# Editing a nanobody against a phosphopantetheine-binding protein

The surface this nanobody covers is a mix of short helices and loops, with exposed leucines, a cluster of aromatic rings and several acidic side chains. It belongs to a phosphopantetheine-binding protein from Armatimonas sp., possibly one domain of a larger protein. No binding was measured; every structure and outcome here is a computed prediction.

Target: MIERTIQEIIVERLELPVSPEEIGVDAPLFWDASQGGLGLDSLSSLELLAGLSERFGLPMEDVETQDFRSIQTLADYLRRHGIED

Starting nanobody: QVQLQESGGGLVQAGSSLRLACAATGSTDSISAMGWYRQAPGKQRGMVAIIDSDGRTKYADSVKGRFTISRDNAKNTVYLQMNSLKPEDTATYYCHAFILLVTDDDFDMPLYWGQGTQVTVSS

Computed backbone of the complex, before any changes:
Amino acid sequence: MIERTIQEIIVERLELPVSPEEIGVDAPLFWDASQGGLGLDSLSSLELLAGLSERFGLPMEDVETQDFRSIQTLADYLRRHGIED
Amino acid sequence: QVQLQESGGGLVQAGSSLRLACAATGSTDSISAMGWYRQAPGKQRGMVAIIDSDGRTKYADSVKGRFTISRDNAKNTVYLQMNSLKPEDTATYYCHAFILLVTDDDFDMPLYWGQGTQVTVSS
């Protein structure tokens, strides 16, 4: 499942102290935990993009702001580009 | 708006060094991070090294210990020093710039790419 794979990449690449299943797929990637977010910054955002690109075999050169709101919107981006569960 | 221009690519023998440069122009004060990506024939583009505005860096495992990313703020230029080059480092190297703008209600993350510079490492 694409969402689970994204959760795994987030935990691994950002070294988060949680299990992948603890990350809500609708949680905002930005903003801190007090706002329900995952707290990404510029470096961790680039790490996430690099991890997704490697795992799914896509260059992700055309990712846009709306694609980077949550795990679910990233999964929707990947599905639009032909990635299957 | 940000424009990126790469330079420093070329053809070298295995074991040699090269230094790539990426000059940024335009709204350079808003750049949150820059990086180098590469794409070899038959492969997809992958991250090589990234550096943020605080000087924090990250590297792909395949280049750790051989490549160093650095920044010259006076010239708005990011460099990639590539030592101990191997044939598998052969690729087009692209400069990348990332702007992350976060407000109370929303965010924006425009991405910018250079046109690429070729690095070819012969055995």
């Amino acid at each position: 499942m694409i969402e689970r794979t994204i959760q795994e990449i987030i935990v691994e690449r950002l070294e988060l102290p949680v299990s992948p299943e603890e990350i809500g797929v609708d949680a905002p990637l930005f903003w801190d935990a007090s706002q329900g977010g995952l707290g990404l910054d510029s470096l961790s955002s680039l790490e996430l993009l690099a991890g997704l690109s490697e795992r799914f075999g896509l260059p992700m050169e055309d990712v846009e702001t709306q694609d980077f709101r949550s795990i679910q919107t990233l999964a929707d981006y990947l599905r639009r580009h032909g990635i299957e569960d | 708006q940000v424009q990126l221009q790469e330079s420093g690519g070329g053809l070298v023998q295995a074991g040699s060094s090269l230094r790539l440069a990426c000059a940024a122009t335009g709204s350079t004060d808003s750049i949150s991070a820059m990086g180098w990506y590469r794409q070899a024939p038959g492969k997809q583009r992958g991250m090589v090294a990234i550096i943020d505005s605080d000087g924090r860096t990250k590297y792909a495992d395949s280049v750790k210990g051989r490549f160093t990313i650095s920044r010259d703020n006076a010239k708005n230029t990011v460099y990639l020093q590539m030592n101990s080059l191997k044939p598998e480092d052969t690729a087009t190297y692209y400069c990348h710039a990332f702007i992350l703008l976060v407000t109370d209600d929303d965010f924006d993350m425009p991405l910018y790419w250079g046109q690429g510079t070729q690095v070819t490492v012969s055995s």

Residues are numbered sequentially along each chain, without an antibody numbering scheme. At the start, the binder's CDR2 loop lies against target L43, its framework reaches target S53 and E61, and its long CDR3 spans the target's S42–L46 helix and the aromatic patch of F30, W31 and F68. Each step edits the running best, initially this starting nanobody.

## Step 1: R56->D + D108->E + M109->I

Could these edits boost affinity for the target? No, they likely reduce it sharply. Binder R56 had formed a salt bridge with target D41, while D108 and M109 held target T65. The variant finds no reliable pose, so its contacts cannot tell us which edit is responsible.

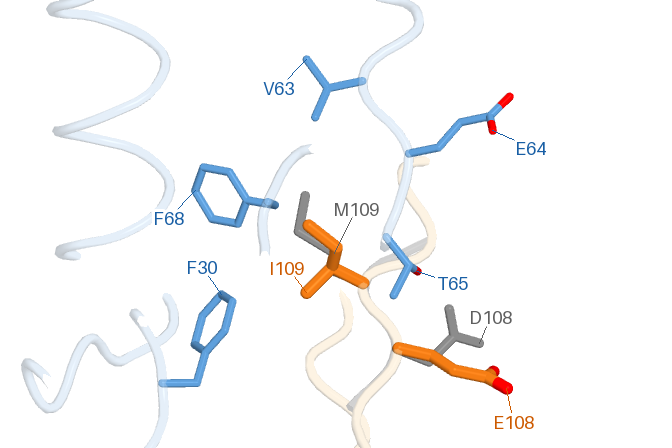
M109->I and D108->E near target F30, T65 and F68, with old side chains gray, new ones orange and target residues blue. Each close-up shows one of several predicted models, with close polar atoms joined by dashes; the text counts only contacts that most of the models share.

## Step 2: F98->Y + D104->N + D106->K

Compare this variant with the running best: which binds more tightly? The running best, by prediction. In CDR3, Y98 adds a hydrogen bond to target S45, but K106 gives up the salt bridge to target R69, and binder V102 and T103 release target W31. Placing a positive charge near an arginine may unsettle the loop.

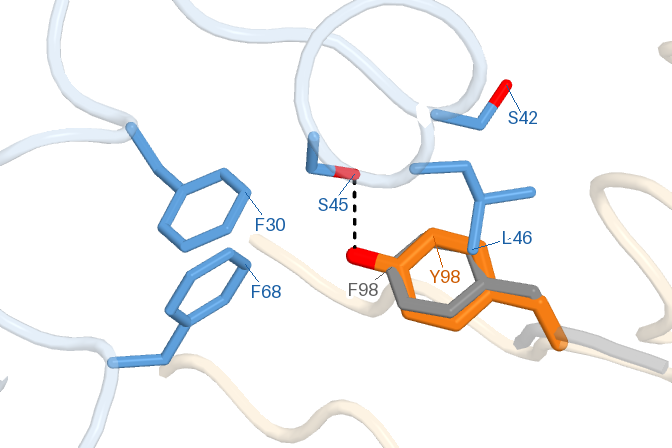
F98->Y beside target S42, S45 and L46.

## Step 3: S32->G + K58->R + D106->Y

If we make these edits, do we lose affinity? Yes, predicted affinity falls. Binder R58 gains a salt bridge with target E47, and G32, like the serine before it, only grazes target S42. Meanwhile Y106 loses target R69 and CDR3 slips off target W31, which may outweigh the gain.

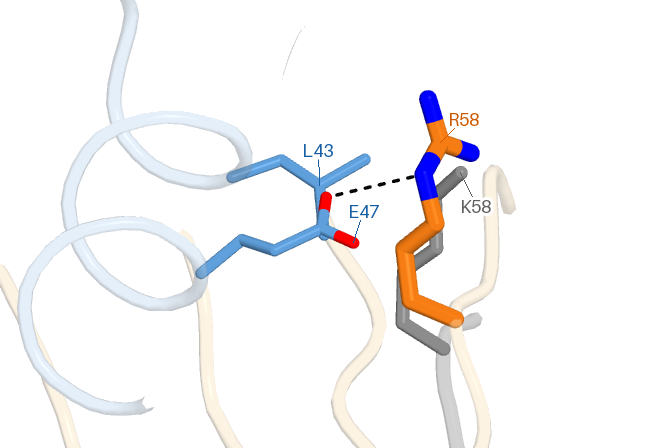
K58->R beside target L43 and E47.

## Step 4: D108->E + M109->I

If the running best acquires this pair, which way does binding move? Downward, most likely. Binder I109 keeps methionine's contacts and adds target E64, but the longer E108 loses the hydrogen bond to target T65, and binder T103 and F107 leave target W31. The drop is milder than in step 1, so R56->D appears harmful in that combination.

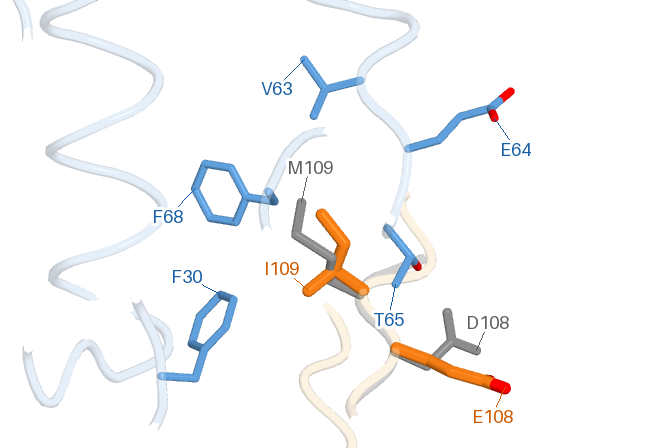
M109->I and D108->E near target E64, T65 and F68.

## Step 5: R56->D + K58->R + L111->Q

What happens to binding in this variant? It likely goes up. Binder D56 surrenders the salt bridge to target D41, but R58 forms one with target E47, and binder D52 settles against target L43. Q111 lightly touches target L49, M60 and V63. Arginine's broad charged tip plausibly suits E47, though no edit can take sole credit. All three carry forward, even though R56->D appeared harmful in other company.

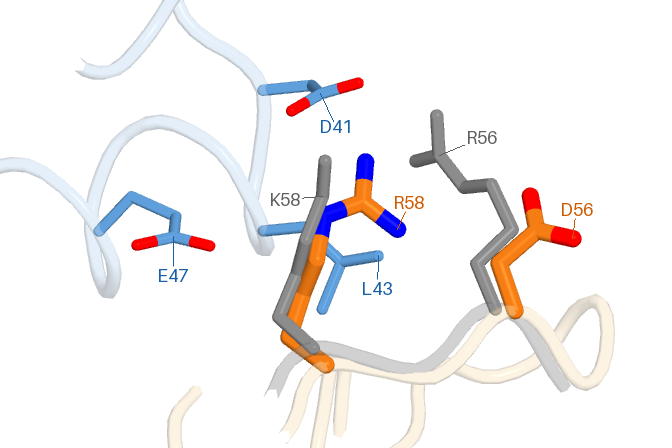
K58->R and R56->D beside target D41, L43 and E47.

## Step 6: F107->P + D108->L

How does this variant fare against the running best? It is predicted to fare worse. The ring of binder F107 had nestled among target F30, W31, T65, F68 and R69. Proline packs only against F30, with a backbone hydrogen bond to T65, and L108 cannot replace aspartate's side-chain hydrogen bond. Proline is probably too small for this patch.

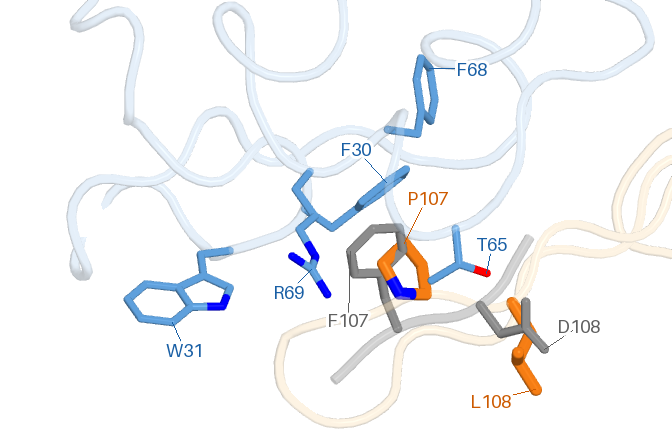
F107->P and D108->L near target F30, W31, T65 and R69.

## Step 7: R58->K + I99->T + Q111->L

Could these edits strengthen binding? No, they likely weaken it greatly. Binder K58 still pairs with target E47, L111 remains peripheral, and position 99 has no lasting target contact either way. Contacts fade elsewhere, at target D41, L43 and W31, but the edited positions do not explain so large a loss.

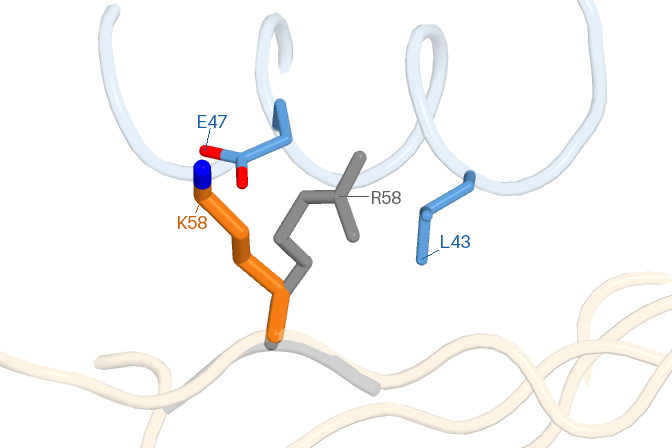
R58->K beside target L43 and E47.

## Step 8: D52->M + V102->M + D104->L

Which binds more tightly, this variant or the running best? The running best, by a wide predicted margin. Binder M52 adds contact with target S42, but binder I50 loses target L43. In CDR3, positions 102, 103, 104 and 107 all let go of target W31. The added hydrophobic bulk may displace neighbors that already fit.

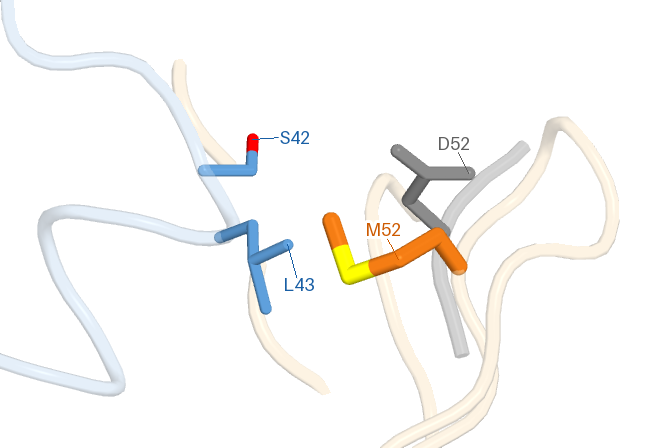
D52->M beside target S42 and L43.

## Step 9: H96->V + L100->I + D104->L

Do we lose affinity with these edits? Yes, predicted affinity falls steeply. Binder H96 had brushed target L46, L100 had rested on target F30 and D41, and the backbone of D104 had bonded to target W31. No dependable pose emerges, leaving the cause open.

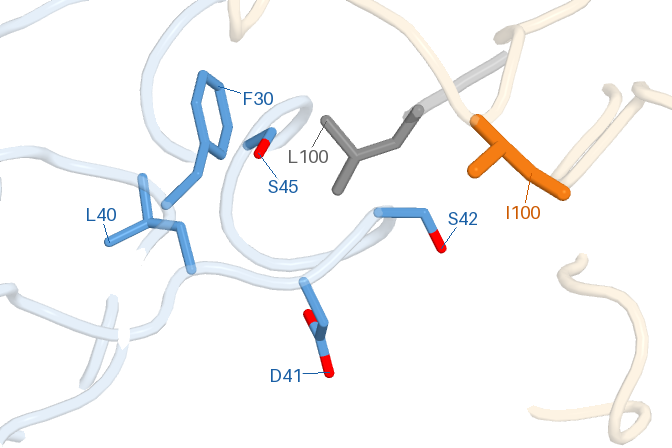
L100->I near target F30, D41 and S42, with the variant laid onto the earlier design's pose.

## Step 10: F107->W + M109->I

Were the running best to acquire this pair, where would binding go? Upward, most likely. Binder W107 keeps packing against target F30, W31 and R69, reaches P28, and hydrogen-bonds to the backbone of F68, something phenylalanine's ring cannot do. I109 adds target E64, and framework R45 pairs with target D62. These gains seem to offset the loss of V102 and T103 contacts with target W31. Both edits carry forward.

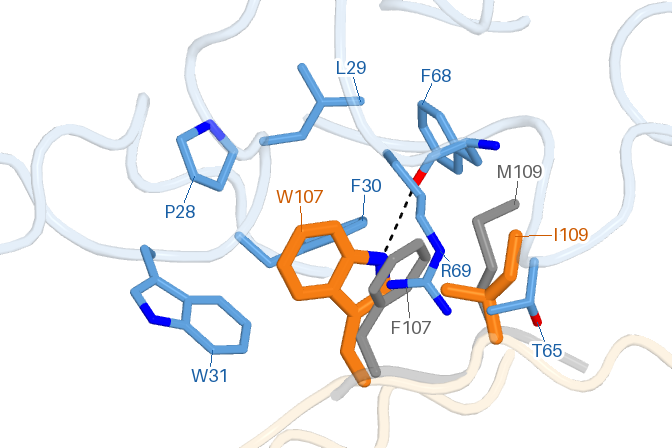
F107->W and M109->I near target P28, F30, W31 and F68.

## Step 11: D104->Y + D106->L + W107->K

What becomes of binding here? It likely drops a long way. Binder K107 leaves the aromatic patch for a salt bridge with target E64, L106 loses the one with target R69, and Y104 makes only glancing contacts. A new charge pair is apparently poor compensation for a well-packed ring.

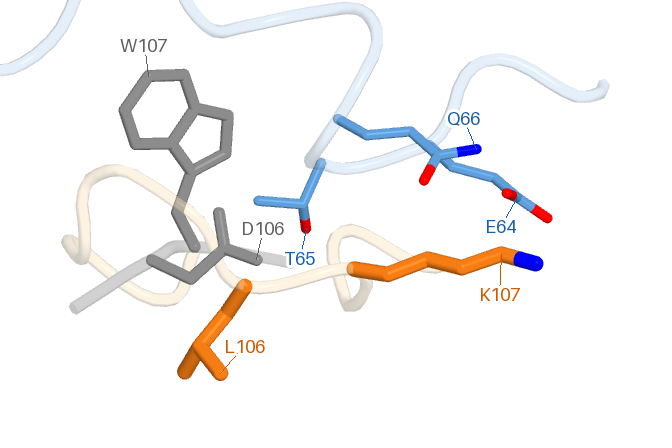
W107->K and D106->L near target E64, T65 and Q66, with the old binder laid onto the new pose.

## Step 12: D104->S + D108->N + I109->V

How does this variant compare with the running best? It is expected to fare worse. Binder S104 stays marginal and N108 preserves the hydrogen bond to target T65. The shorter V109 no longer reaches target E64, and the framework loses contacts with target E61 and D62. Even conservative edits may shift distant parts of the interface.

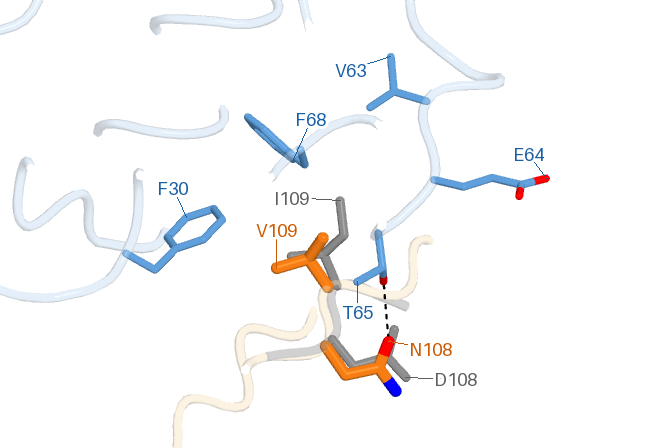
I109->V and D108->N near target E64, T65 and F68.

## Step 13: I50->G + D56->R + F98->M

Could this combination raise affinity? No, it likely lowers it sharply. Binder R56 recovers its salt bridge with target D41, but G50 has no side chain to cover target L43 and L46, and M98 keeps only target S45. Stripping cover from the helix's leucines probably costs more than the charge pair returns.

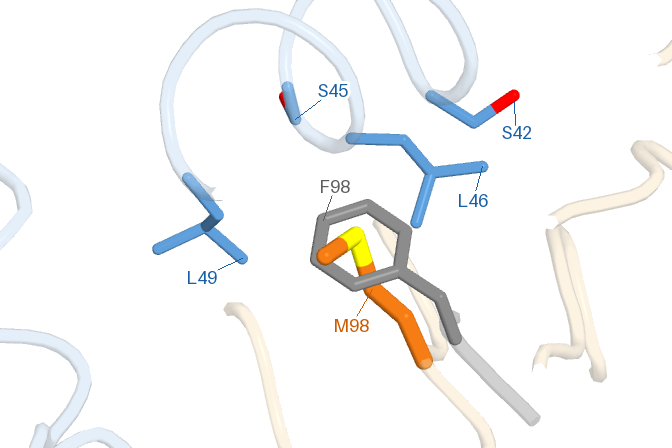
F98->M beside target S42, S45 and L46.

## Step 14: D52->I + R58->I + F98->T

Between this variant and the running best, which holds the target more tightly? The running best is strongly favored in the prediction. The variant has no trustworthy pose. Isoleucine at binder position 58 cannot form a salt bridge with target E47, and T98 is much smaller than the ring that lay on the helix; either could contribute.

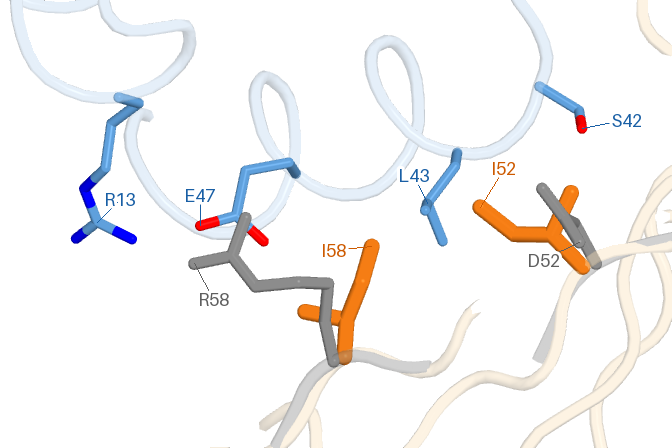
R58->I and D52->I near target S42, L43 and E47, with the variant laid onto the earlier design's pose.

## Step 15: D52->N + D108->E + I109->F

Do these edits cost us affinity? Yes, it is predicted to fall. Binder N52 packs against target L43, but E108 again loses the hydrogen bond to target T65. F109 trades target F30 for V63 and forfeits its backbone bond to T65, suggesting that a ring sits awkwardly here.

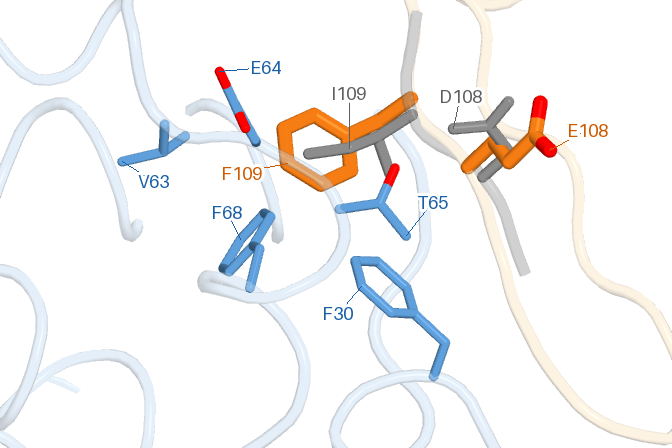
I109->F and D108->E near target F30, V63 and T65.

## Step 16: D105->G + D106->Y + D108->S

Which direction would binding take with these edits? Far downward, most likely. Binder Y106 loses the salt bridge to target R69, S108 loses the hydrogen bond to target T65, and framework contacts with target A50, E61 and D62 disappear. Glycine at 105 might also loosen the loop.

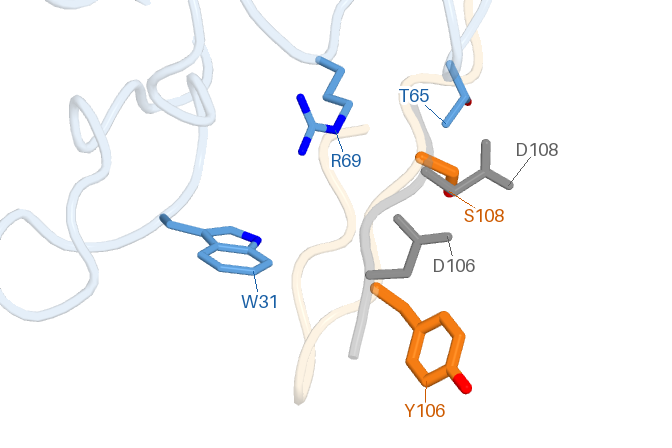
D108->S and D106->Y near target W31, T65 and R69.

## Step 17: I50->M + F98->T + I109->A

What happens to binding after these edits? It likely falls heavily, and no convincing pose remains. Binder I50 and F98 had covered target L46, while I109 lay against target F30 and F68. Threonine and alanine plausibly leave gaps on both hydrophobic surfaces at once.

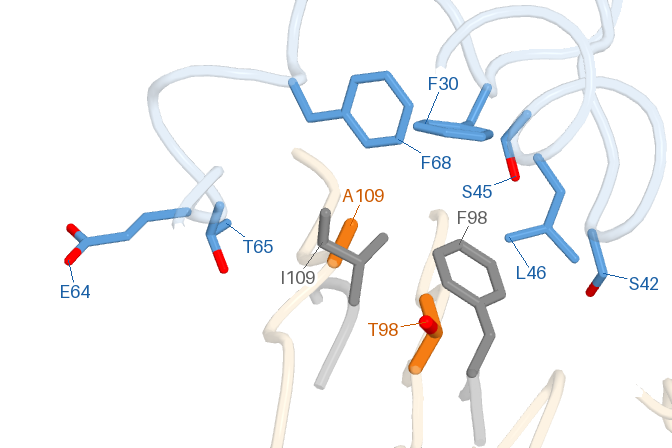
I109->A and F98->T near target F30, L46 and F68.

## Step 18: D52->N + W107->F + P110->A

How does this variant fare? Better, by prediction. Binder N52 rests on target L43, which aspartate had only grazed, and a neutral amide may suit that leucine. F107 gives up tryptophan's hydrogen bond but packs against target T65 and F68 again. Framework R45 forms a salt bridge with target E61. A110 makes no stable target contact, so any effect is probably through loop shape. All three carry forward, with their shares unresolved.

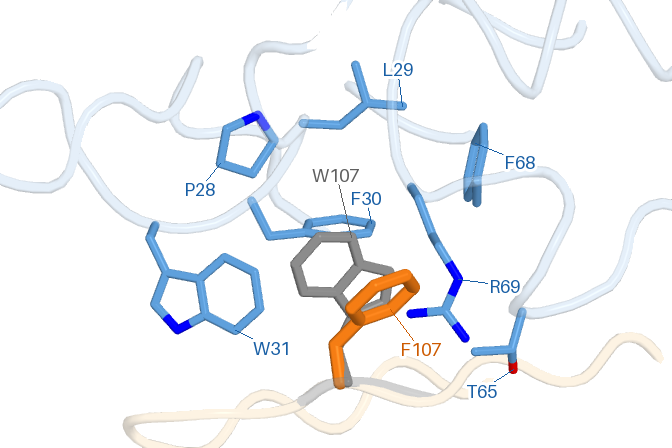
W107->F among target F30, W31, T65, F68 and R69.

## Step 19: D105->N + D106->Q + D108->F

Could these edits tighten binding? No, it likely stays about level, and the running best is kept. Binder positions 105 and 106 only brush target W31, before and after. F108 loses the hydrogen bond to target T65, while the backbone of binder D104 gains one to W31. These three acidic side chains seem dispensable in this design.

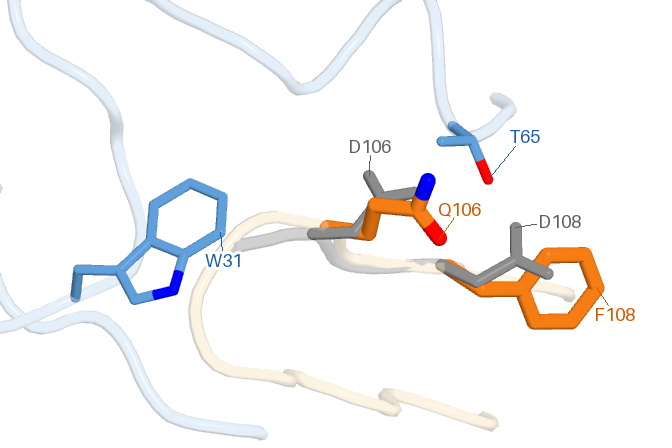
D106->Q and D108->F near target W31 and T65.

## What this target wants from a binder

The best design overall comes from step 18. It differs from the start by D52->N + R56->D + K58->R + M109->I + P110->A + L111->Q, is predicted to bind far better, and has a confidently modelled interface.

Final nanobody: QVQLQESGGGLVQAGSSLRLACAATGSTDSISAMGWYRQAPGKQRGMVAIINSDGDTRYADSVKGRFTISRDNAKNTVYLQMNSLKPEDTATYYCHAFILLVTDDDFDIAQYWGQGTQVTVSS

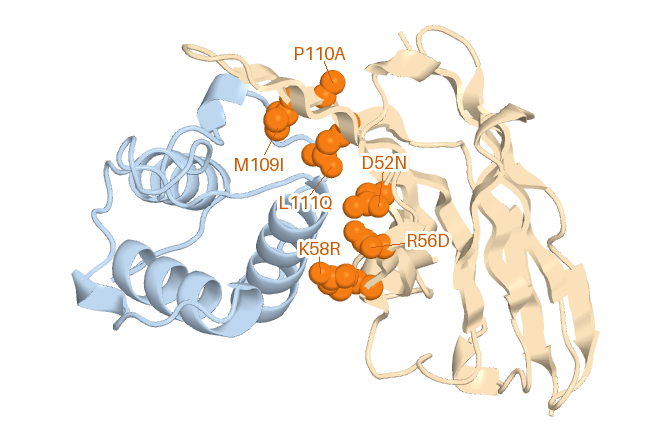
The whole final complex, with the target pale blue, the binder pale orange and side chains that differ from the start as orange spheres.

The predictions favor hydrophobic cover on two surfaces. On the target's L43 and L46 helix, that means binder I50 and F98, with N52 alongside and R58 pairing with target E47. On the target's F30, W31 and F68 patch, it means L100 and V102, an aromatic ring at 107, and an aliphatic side chain such as isoleucine at 109, whose backbone bonds to target T65.

Polar contacts suit the edge. Binder Q44 bonds to target S53, R45 pairs with target E61, and Q111 and W113 bond to the target's backbone within M60–V63.

The predictions disfavor shrinking binder positions 50, 98 or 109, removing the ring at 107, and putting phenylalanine at 109, although all of these were tried alongside other edits. They also caution against chasing an extra salt bridge at the expense of packing.